User: How can an antibody grip a site where exposed aromatic rings sit among lysine and arginine side chains? The target is a winged helix-turn-helix transcriptional regulator from the TACK group.

Target: MVKLNKTDEKIVNTLKEAKKALTLQELADLTGEPSKKIFRSLRKLFENEIVSTQARKYSLLFEDLKAIKTKLASKGEEPDV

Starting Fv: VH: QVQLVQSGAEVKKPGSSVKVSCKASGGSVDDYPISWVRQAPGQGLEWMGWILLVVDDTNYAQKFQGRVIITADESSNTAYMELNSLKSEDTAVYYCAKAPSFDDVPVSLVDSQPLEIWGQGTMVTVSS VL: DIVLTQTPLSLPVSLGDQASISCRSSQSLLDSNGITLLHWYLQKPGQSPKLLIYKVSNRFSGVPDRFSGSGSGTDFTLKISRVEAEDLGVYFCSQTTPKTPYTFGAGTKLELK

In silico complex, binder last:
């Protein structure tokens, strides 16, 4: 089962609250996390089909964190931590 | 602006190893992919592999798999390429080169970008 | 591995000439996002390669507008509208397709007649 770490969840919640696509720098600013942590999380979320990207902005492919956790439970990936 | 400065020329015997360094300035080796490309005398360019330190990922050309080790050290801001079991055919100039920073490209495209800044090259001569 | 075939391998010119260099790929260079991953480098004598054109037609920073790239599918062209002395050297096309080794063409030497 793939588990989201704190940074992953911050990104998901931030994208849900924004209701629009955000850049990597906007996510770093809004979450208070370093850009490198945001990059690691976005790559993980993209590879697991949780976010999509266009024009260097990122948006959720799912309604909320609950839907994402349900999807990840069916995939069986190792935790990032 | 980023500059990549490589270690000096080396003369090696067959069967030995070489480790070439590539020190970045004006930016962090943790911010972009770094590739190693070599050029035998009078020949074209041959890509050896890349490292994306931020996610601890490496990718090697199949030809070099098992002989090449690409690493990077954020604290010294230096990338390294080690080539083992040297043969005379490994005589070449070895370049490090960086792709665009992850801030400038989407995460989906970070490992498919052109090489925008190159080091000056390191001549490695392998002779008996 | 994706093979890039450049023609000509040597291109003698006079200063002020128009020059055209062809690169043909053994397969499509289009990624899953619709981006064509074909690039051009110039290696001047005694120097490392320098990025000239990326993703078919985009000039890298500081590259004069006399350089232009075009093409689609598997056929690509680099053009120089008026050759200057500083343009002499070897031109390489290159591709960065995911999940395959990056590869380069054999090079085209642009040299004075």
């Amino acid at each position: 089962m793939v588990k989201l770490n704190k940074t992953d969840e911050k990104i998901v919640n931030t994208l849900k609250e924004a209701k629009k696509a955000l850049t990597l720098q906007e996510l770093a600013d809004l979450t208070g996390e370093p850009s490198k942590k945001i990059f690691r999380s976005l790559r993980k979320l993209f590879e697991n089909e949780i976010v999509s990207t266009q024009a260097r902005k990122y948006s959720l492919l799912f309604e909320d964190l609950k839907a994402i956790k349900t999807k990840l439970a069916s995939k069986g990936e190792e935790p990032d931590v | 602006q980023v500059q990549l400065v490589q270690s000096g020329a080396e003369v090696k015997k067959p069967g030995s190893s070489v480790k070439v360094s590539c020190k970045a300035s004006g930016g962090s080796v943790d911010d972009y992919p770094i590739s190693w490309v070599r050029q035998a005398p009078g020949q074209g360019l041959e890509w050896m592999g890349w490292i994306l330190l931020v996610v601890d990922d490496t990718n090697y050309a199949q030809k070099f798999q098992g002989r090449v080790i690409i690493t990077a050290d954020e604290s010294s801001n230096t990338a390294y390429m080690e080539l083992n079991s040297l043969k005379s055919e490994d005589t070449a100039v070895y370049y490090c080169a960086k792709a665009p920073s992850f801030d400038d490209v989407p995460v989906s495209l970070v490992d498919s970008q052109p090489l925008e800044i190159w080091g000056q090259g390191t001549m490695v001569t392998v002779s008996s | 591995d994706i093979v890039l075939t450049q023609t000509p391998l040597s291109l003698p010119v006079s200063l002020g000439d128009q020059a055209s260099i062809s690169c043909r790929s053994s397969q499509s260079l289009l990624d899953s996002n619709g981006i064509t991953l074909l690039h051009w480098y110039l290696q001047k004598p005694g120097q490392s390669p320098k990025l000239l054109i990326y993703k078919v037609s985009n000039r890298f920073s500081g590259v004069p507008d006399r350089f232009s790239g075009s093409g689609s599918g598997t056929d690509f062209t680099l053009k120089i509208s008026r050759v200057e002395a500083e343009d002499l050297g070897v031109y390489f096309c290159s591709q960065t397709t995911p999940k395959t080794p990056y590869t380069f063409g054999a090079g085209t030497k642009l040299e004075l007649k």

Reply: It has to cover greasy surface while accommodating positive charge. Initially, VH loops place hydrophobic residues on the target's Phe39 and Phe46, and carboxylates beside its Lys36 and Arg43. Numbering is sequential along each chain. All structures and binding outcomes here are computed, not measured.

User: VH Asp31 pairs with target Lys36, and VH Asp104, Pro106 and Val110 contact target Arg56, Thr53 and Phe39. Will proline, glutamate, tyrosine and alanine in their respective places let the binder engage more strongly?

Reply: No, far less strongly, by prediction. No reliable pose emerges, though losing a salt bridge and hydrophobic cover may contribute.

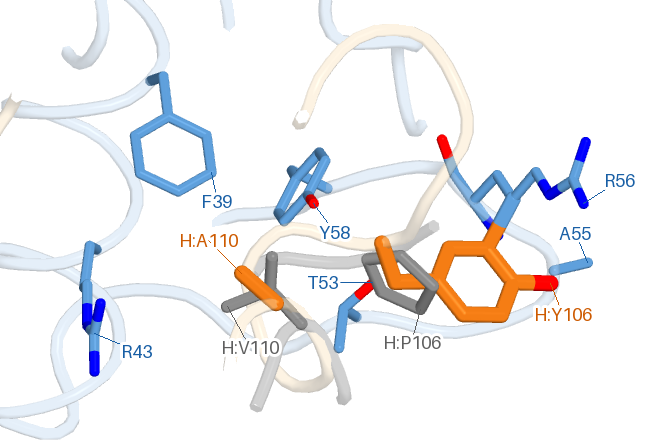
VH tyrosine in place of Pro106 and alanine in place of Val110, with old side chains gray, new ones orange and target residues, including Phe39 and Thr53, blue. In every panel, a dashed line is a polar contact in that particular model; the description keeps to bonds found in a majority of the models.

User: Does VH leucine in place of Asp31, isoleucine in place of Val55 and aspartate in place of Phe102 favour binding or disfavour it? The originals cover target Lys36, Phe39 and Arg40.

Reply: The combination is predicted to disfavour it heavily. The pose is uncertain, but a carboxylate seems a poor substitute for a ring against target Phe39.

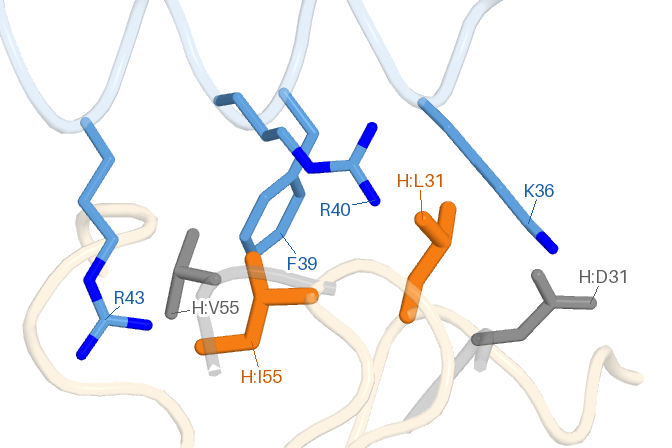
VH isoleucine 55 and leucine 31, with target Lys36, Phe39 and Arg40.

User: VH Asp30 pairs with target Lys36, VH Asp103 grazes target Ser35 and Arg56, and VH Val107 and Val110 share target Phe39. How would binding shift with glutamine, tyrosine, isoleucine and tyrosine in their respective places?

Reply: It would likely weaken, with no dependable modelled pose. VH Val107 nestles among target Phe39, Leu42, Arg43, Phe46 and Tyr58, where extra bulk may fit badly.

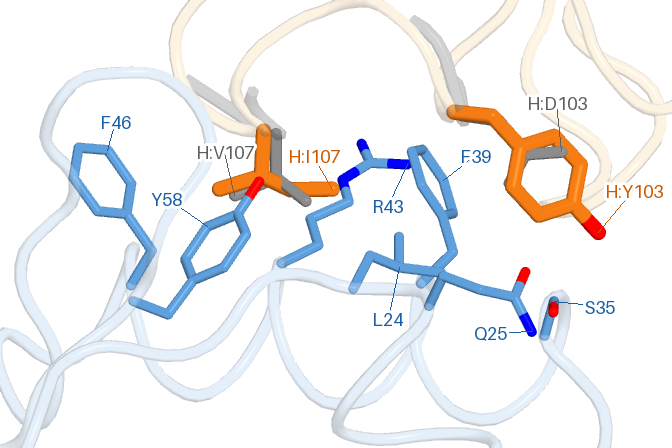
VH isoleucine 107 and tyrosine 103, with target Ser35, Phe39 and Phe46.

User: VH Asp30, Asp31 and Val54 meet target Lys36, and VH Asp111 pairs with target Arg43. Could tyrosine, glutamate, serine and glutamate in their respective places weaken the interaction?

Reply: Yes, a large loss is predicted. Without a trustworthy pose, removing a charge and a hydrophobic contact near target Lys36 is only a possible cause.

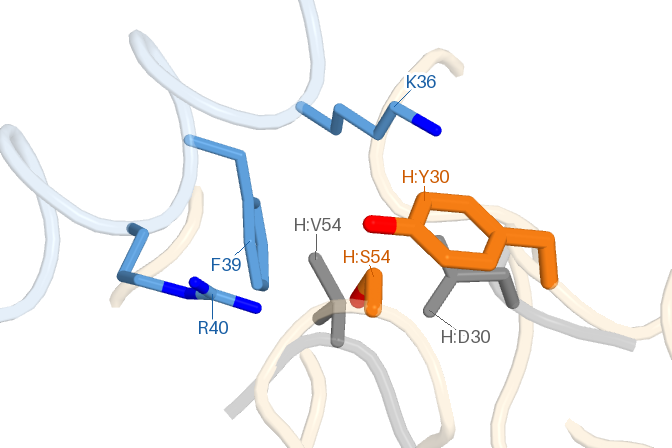
VH serine 54 and tyrosine 30, with target Lys36, Phe39 and Arg40.

User: VH Asp103 grazes target Ser35, VH Val105 has no steady partner, and VH Pro106 and Ser108 rest on target Thr53 and Phe46. Will glutamate, isoleucine, aspartate and asparagine in their respective places make engagement stronger?

Reply: Yes, stronger in the prediction, and this mutant replaces the start as the running best. VH Glu103 hydrogen-bonds to target Ser35, and VH Asp106 to target Thr53 and the backbone of Ala55 and Arg56. VH Ile105 brushes target Arg56 and Tyr58, while VH Asn108 stays on target Phe46. The added hydrogen bonds plausibly help, though no edit is isolated.

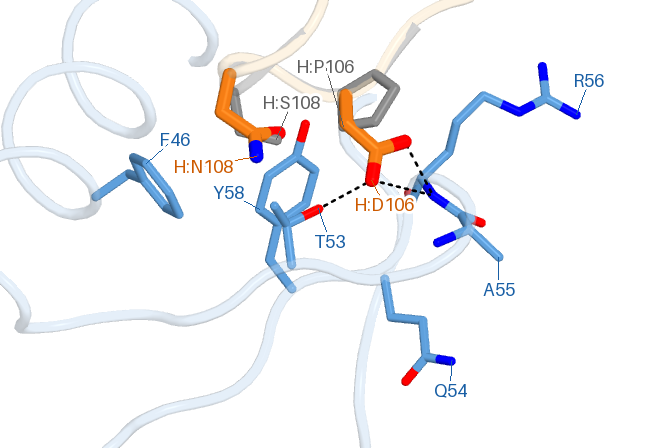
VH aspartate 106 and asparagine 108, with target Phe46, Thr53 and Arg56.

User: Does VH tyrosine in place of Asp106, with leucine in place of both Val107 and Asn108, favour binding or disfavour it? That stretch holds target Thr53, Tyr58 and Phe46.

Reply: It sharply disfavours predicted binding. No pose is convincing, but the mutant gives up the carboxylate's hydrogen bonds and probably crowds the loop tip.

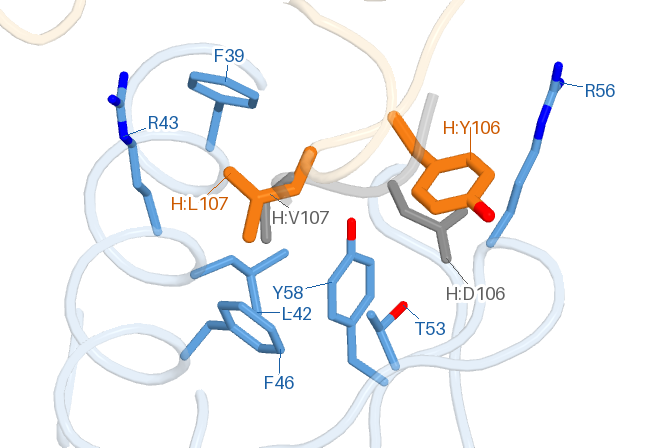
VH leucine 107 and tyrosine 106, with target Phe46, Thr53 and Tyr58.

User: VH Leu52, Val107 and Val110 touch target Phe39, and VH Glu103 bonds to target Ser35. How would binding shift with isoleucine, glutamate, aspartate and leucine in their respective places?

Reply: It is expected to weaken greatly. The placement is unresolved, but burying carboxylates against aromatic surface probably costs too much hydration, even on a basic target.

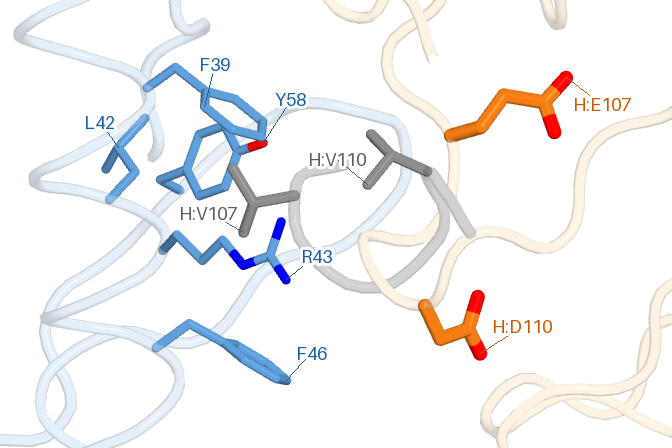
VH glutamate 107 and aspartate 110, laid onto the earlier design's pose, with target Phe39, Arg43 and Phe46.

User: Could VH methionine in place of Phe102, with glutamate in place of both Asp104 and Val107, weaken the interaction? On the target, the ring touches Leu24, Ser35, Lys36 and Phe39, the aspartate grazes Arg56, and the valine fills its hydrophobic niche.

Reply: Yes, the model suggests a severe loss and offers no firm pose. Charge in that niche is again a suspect, as is the missing ring.

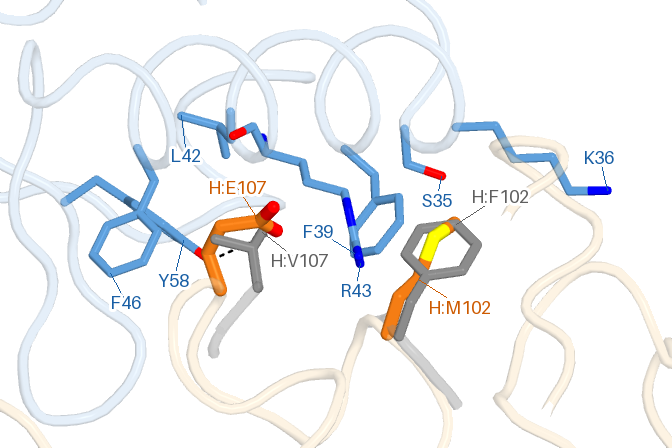
VH glutamate 107 and methionine 102, with target Lys36, Phe39 and Phe46.

User: VH Ser28 and Asp104 skim target Lys36 and Arg56, while VH Val107 and Val110 lie against target Phe39. Will alanine, tyrosine and two isoleucines in their respective places let the binder engage more strongly?

Reply: No, less strongly, as modelled. VH Ile107 keeps the valine's contacts and VH Tyr104 still skims target Arg56, but VH Ala28 has no steady partner and VH Ile110 only brushes target Arg43. Reduced cover on target Phe39 and a lost bond from VH Glu103 to target Ser35 may matter, but the contacts don't settle it.

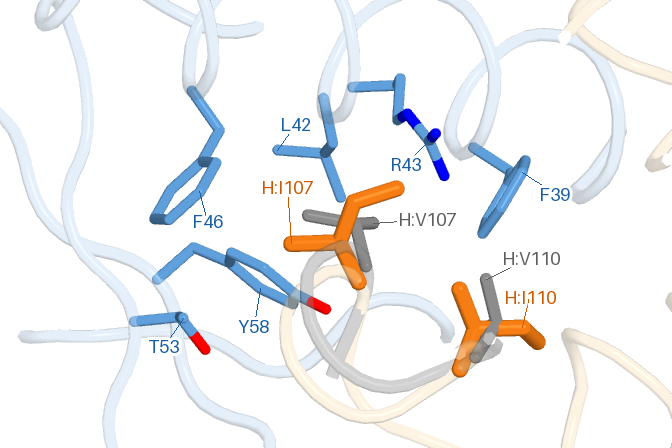
VH isoleucines 107 and 110, with target Phe39, Arg43 and Phe46.

User: Does VH isoleucine in place of Val54, serine in place of Asn108 and proline in place of Val110 favour binding or disfavour it? On the target, the first touches Lys36, Phe39 and Arg40, the second Phe46, and the third Phe39.

Reply: It favours predicted binding, and becomes the running best. VH Ile54 and Ser108 keep those partners, VH Pro110 grazes target Arg43, and VH Glu103 and Val107 gain backbone hydrogen bonds to target Arg56 and Arg43. Bonds to target Ser35 and Ala55 disappear, as does the salt bridge from VH Glu74 to target Lys36. Fuller packing or a stiffer loop may outweigh these losses.

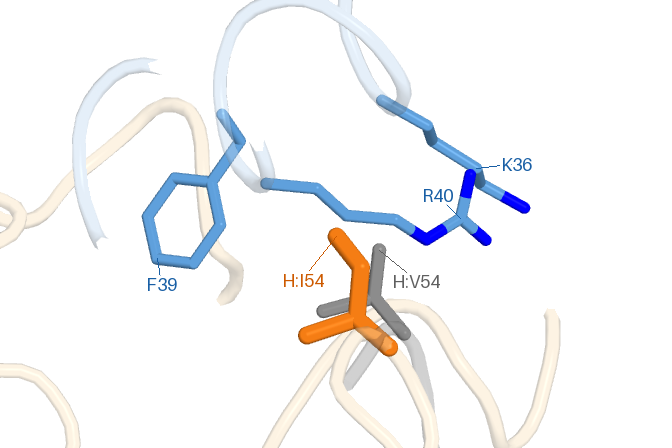
VH isoleucine in place of Val54, with target Lys36, Phe39 and Arg40.

User: How would binding shift with glycine in place of VH Asp111, which by now has no steady target contact?

Reply: It would probably strengthen, the model says, so this edit is carried forward. Glycine has no steady contact either, but VH Asp104 gains a salt bridge to target Arg56 while VH Ile54 stops packing against target Arg40. The benefit seems indirect, perhaps through backbone freedom that lets the loop settle.

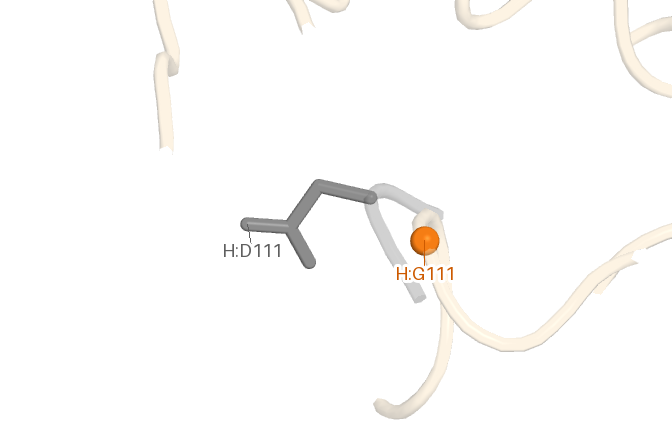
VH glycine in place of Asp111, with no target residue near enough to draw.

User: VH Leu52, Val55 and Ile105 now touch target Phe39, and VH Asp106 bonds to target Thr53 and Arg56. Could phenylalanine, threonine and two leucines in their respective places weaken the interaction?

Reply: Yes, predicted binding falls steeply, and the pose shifts. VH Phe52 stays on target Phe39, but VH Thr55 leaves it and VH Leu105 only grazes it. VH Leu106 leans on target Arg56 without hydrogen bonds, and VL Asn33 loses its bonds to target Gln54 and Ala55. Both packing and polar anchoring seem to suffer.

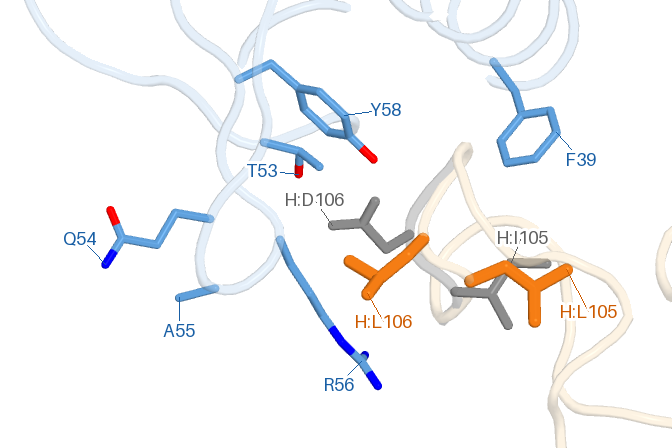
VH leucines 105 and 106, with target Phe39, Thr53 and Arg56.

User: Does VH tyrosine in place of both Leu52 and Phe102, with glycine in place of Ser108, favour binding or disfavour it? The first two contact target Phe39, the serine target Phe46.

Reply: It disfavours computed binding. Both tyrosines keep the packing, and VH Tyr102 even adds hydrogen bonds to target Ser35 and the Lys36 backbone, but VH Gly108 scarcely reaches target Phe46. Lost packing there, or the cost of dehydrating hydroxyls, may outweigh the new bonds.

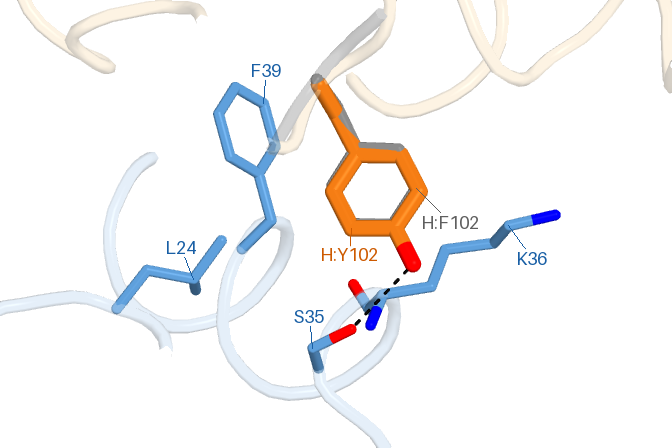
VH tyrosine in place of Phe102, with target Leu24, Ser35, Lys36 and Phe39.

User: How would binding shift with just leucine in place of VH Ser108, which rests on target Phe46?

Reply: It would likely weaken a great deal, by prediction. Leucine touches both target Phe46 and Thr53, so the contacts alone don't explain it. With serine and asparagine tolerated, the position may need a modest, polar side chain.

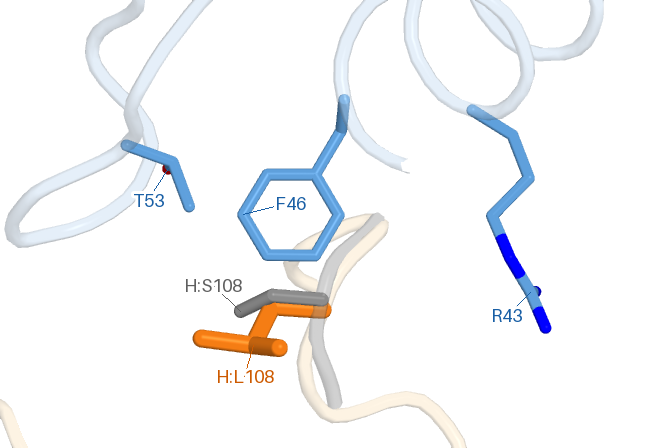
VH leucine in place of Ser108, with target Arg43, Phe46 and Thr53.

User: Could glutamate in place of VH Asp31, a salt-bridge partner of target Lys36, weaken the interaction?

Reply: Unlikely; predicted binding stays similar, and the running best stands. Glutamate keeps the bridge and adds packing against that lysine, suggesting either length of acid serves.

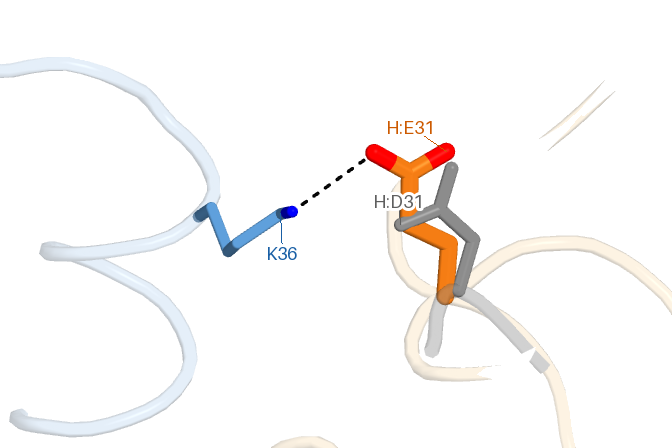
VH glutamate in place of Asp31, with target Lys36.

User: VH Asp57 and Asp104 pair with target Arg43 and Arg56, and VL Ser32 grazes target Gln54. Will glutamate in place of each aspartate and methionine in place of the serine make engagement stronger?

Reply: No, about as strong in the model, so the edits are not kept. Both bridges persist, VH Glu57 inherits an awkward closeness to target Glu47, and VL Met32 merely brushes target Thr53 and Gln54. The chemistry seems little changed.

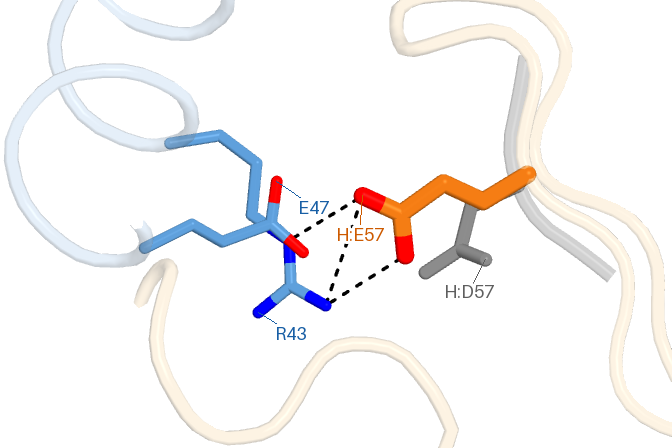
VH glutamate in place of Asp57, with target Arg43 and Glu47.

User: Which design is best overall, and what does this target want?

Reply: The best is the mutant that introduces VH Gly111, also carrying VH Ile54, Glu103, Ile105, Asp106 and Pro110. It is predicted to bind far better than the start, with a confidently modelled interface.

Final design: VH: QVQLVQSGAEVKKPGSSVKVSCKASGGSVDDYPISWVRQAPGQGLEWMGWILLIVDDTNYAQKFQGRVIITADESSNTAYMELNSLKSEDTAVYYCAKAPSFEDIDVSLPGSQPLEIWGQGTMVTVSS VL: DIVLTQTPLSLPVSLGDQASISCRSSQSLLDSNGITLLHWYLQKPGQSPKLLIYKVSNRFSGVPDRFSGSGSGTDFTLKISRVEAEDLGVYFCSQTTPKTPYTFGAGTKLELK

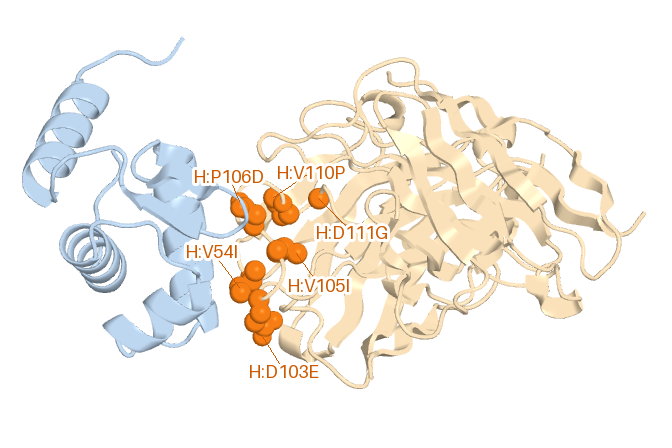
The whole final complex, with the target pale blue, the binder pale orange and side chains that differ from the start as orange spheres.

The predictions favour a hydrophobic centre, with VH Leu52, Ile54, Val55, Phe102, Ile105 and Val107 around target Phe39. At the rim they favour acids: VH Asp30 and Asp31 for target Lys36, VH Asp57 for target Arg43, and VH Asp104 for target Arg56, with glutamate tolerated at the last three VH positions. VH Asp106 and VL Asn33 supply hydrogen bonds along the target stretch from Thr53 to Arg56, and glycine suits VH 111.

They argue against leucine at VH 108 and, less certainly because those edits come in groups, against charge in the hydrophobic centre, anything larger than valine at VH 107, or a bulky hydrophobic residue in place of VH Asp106.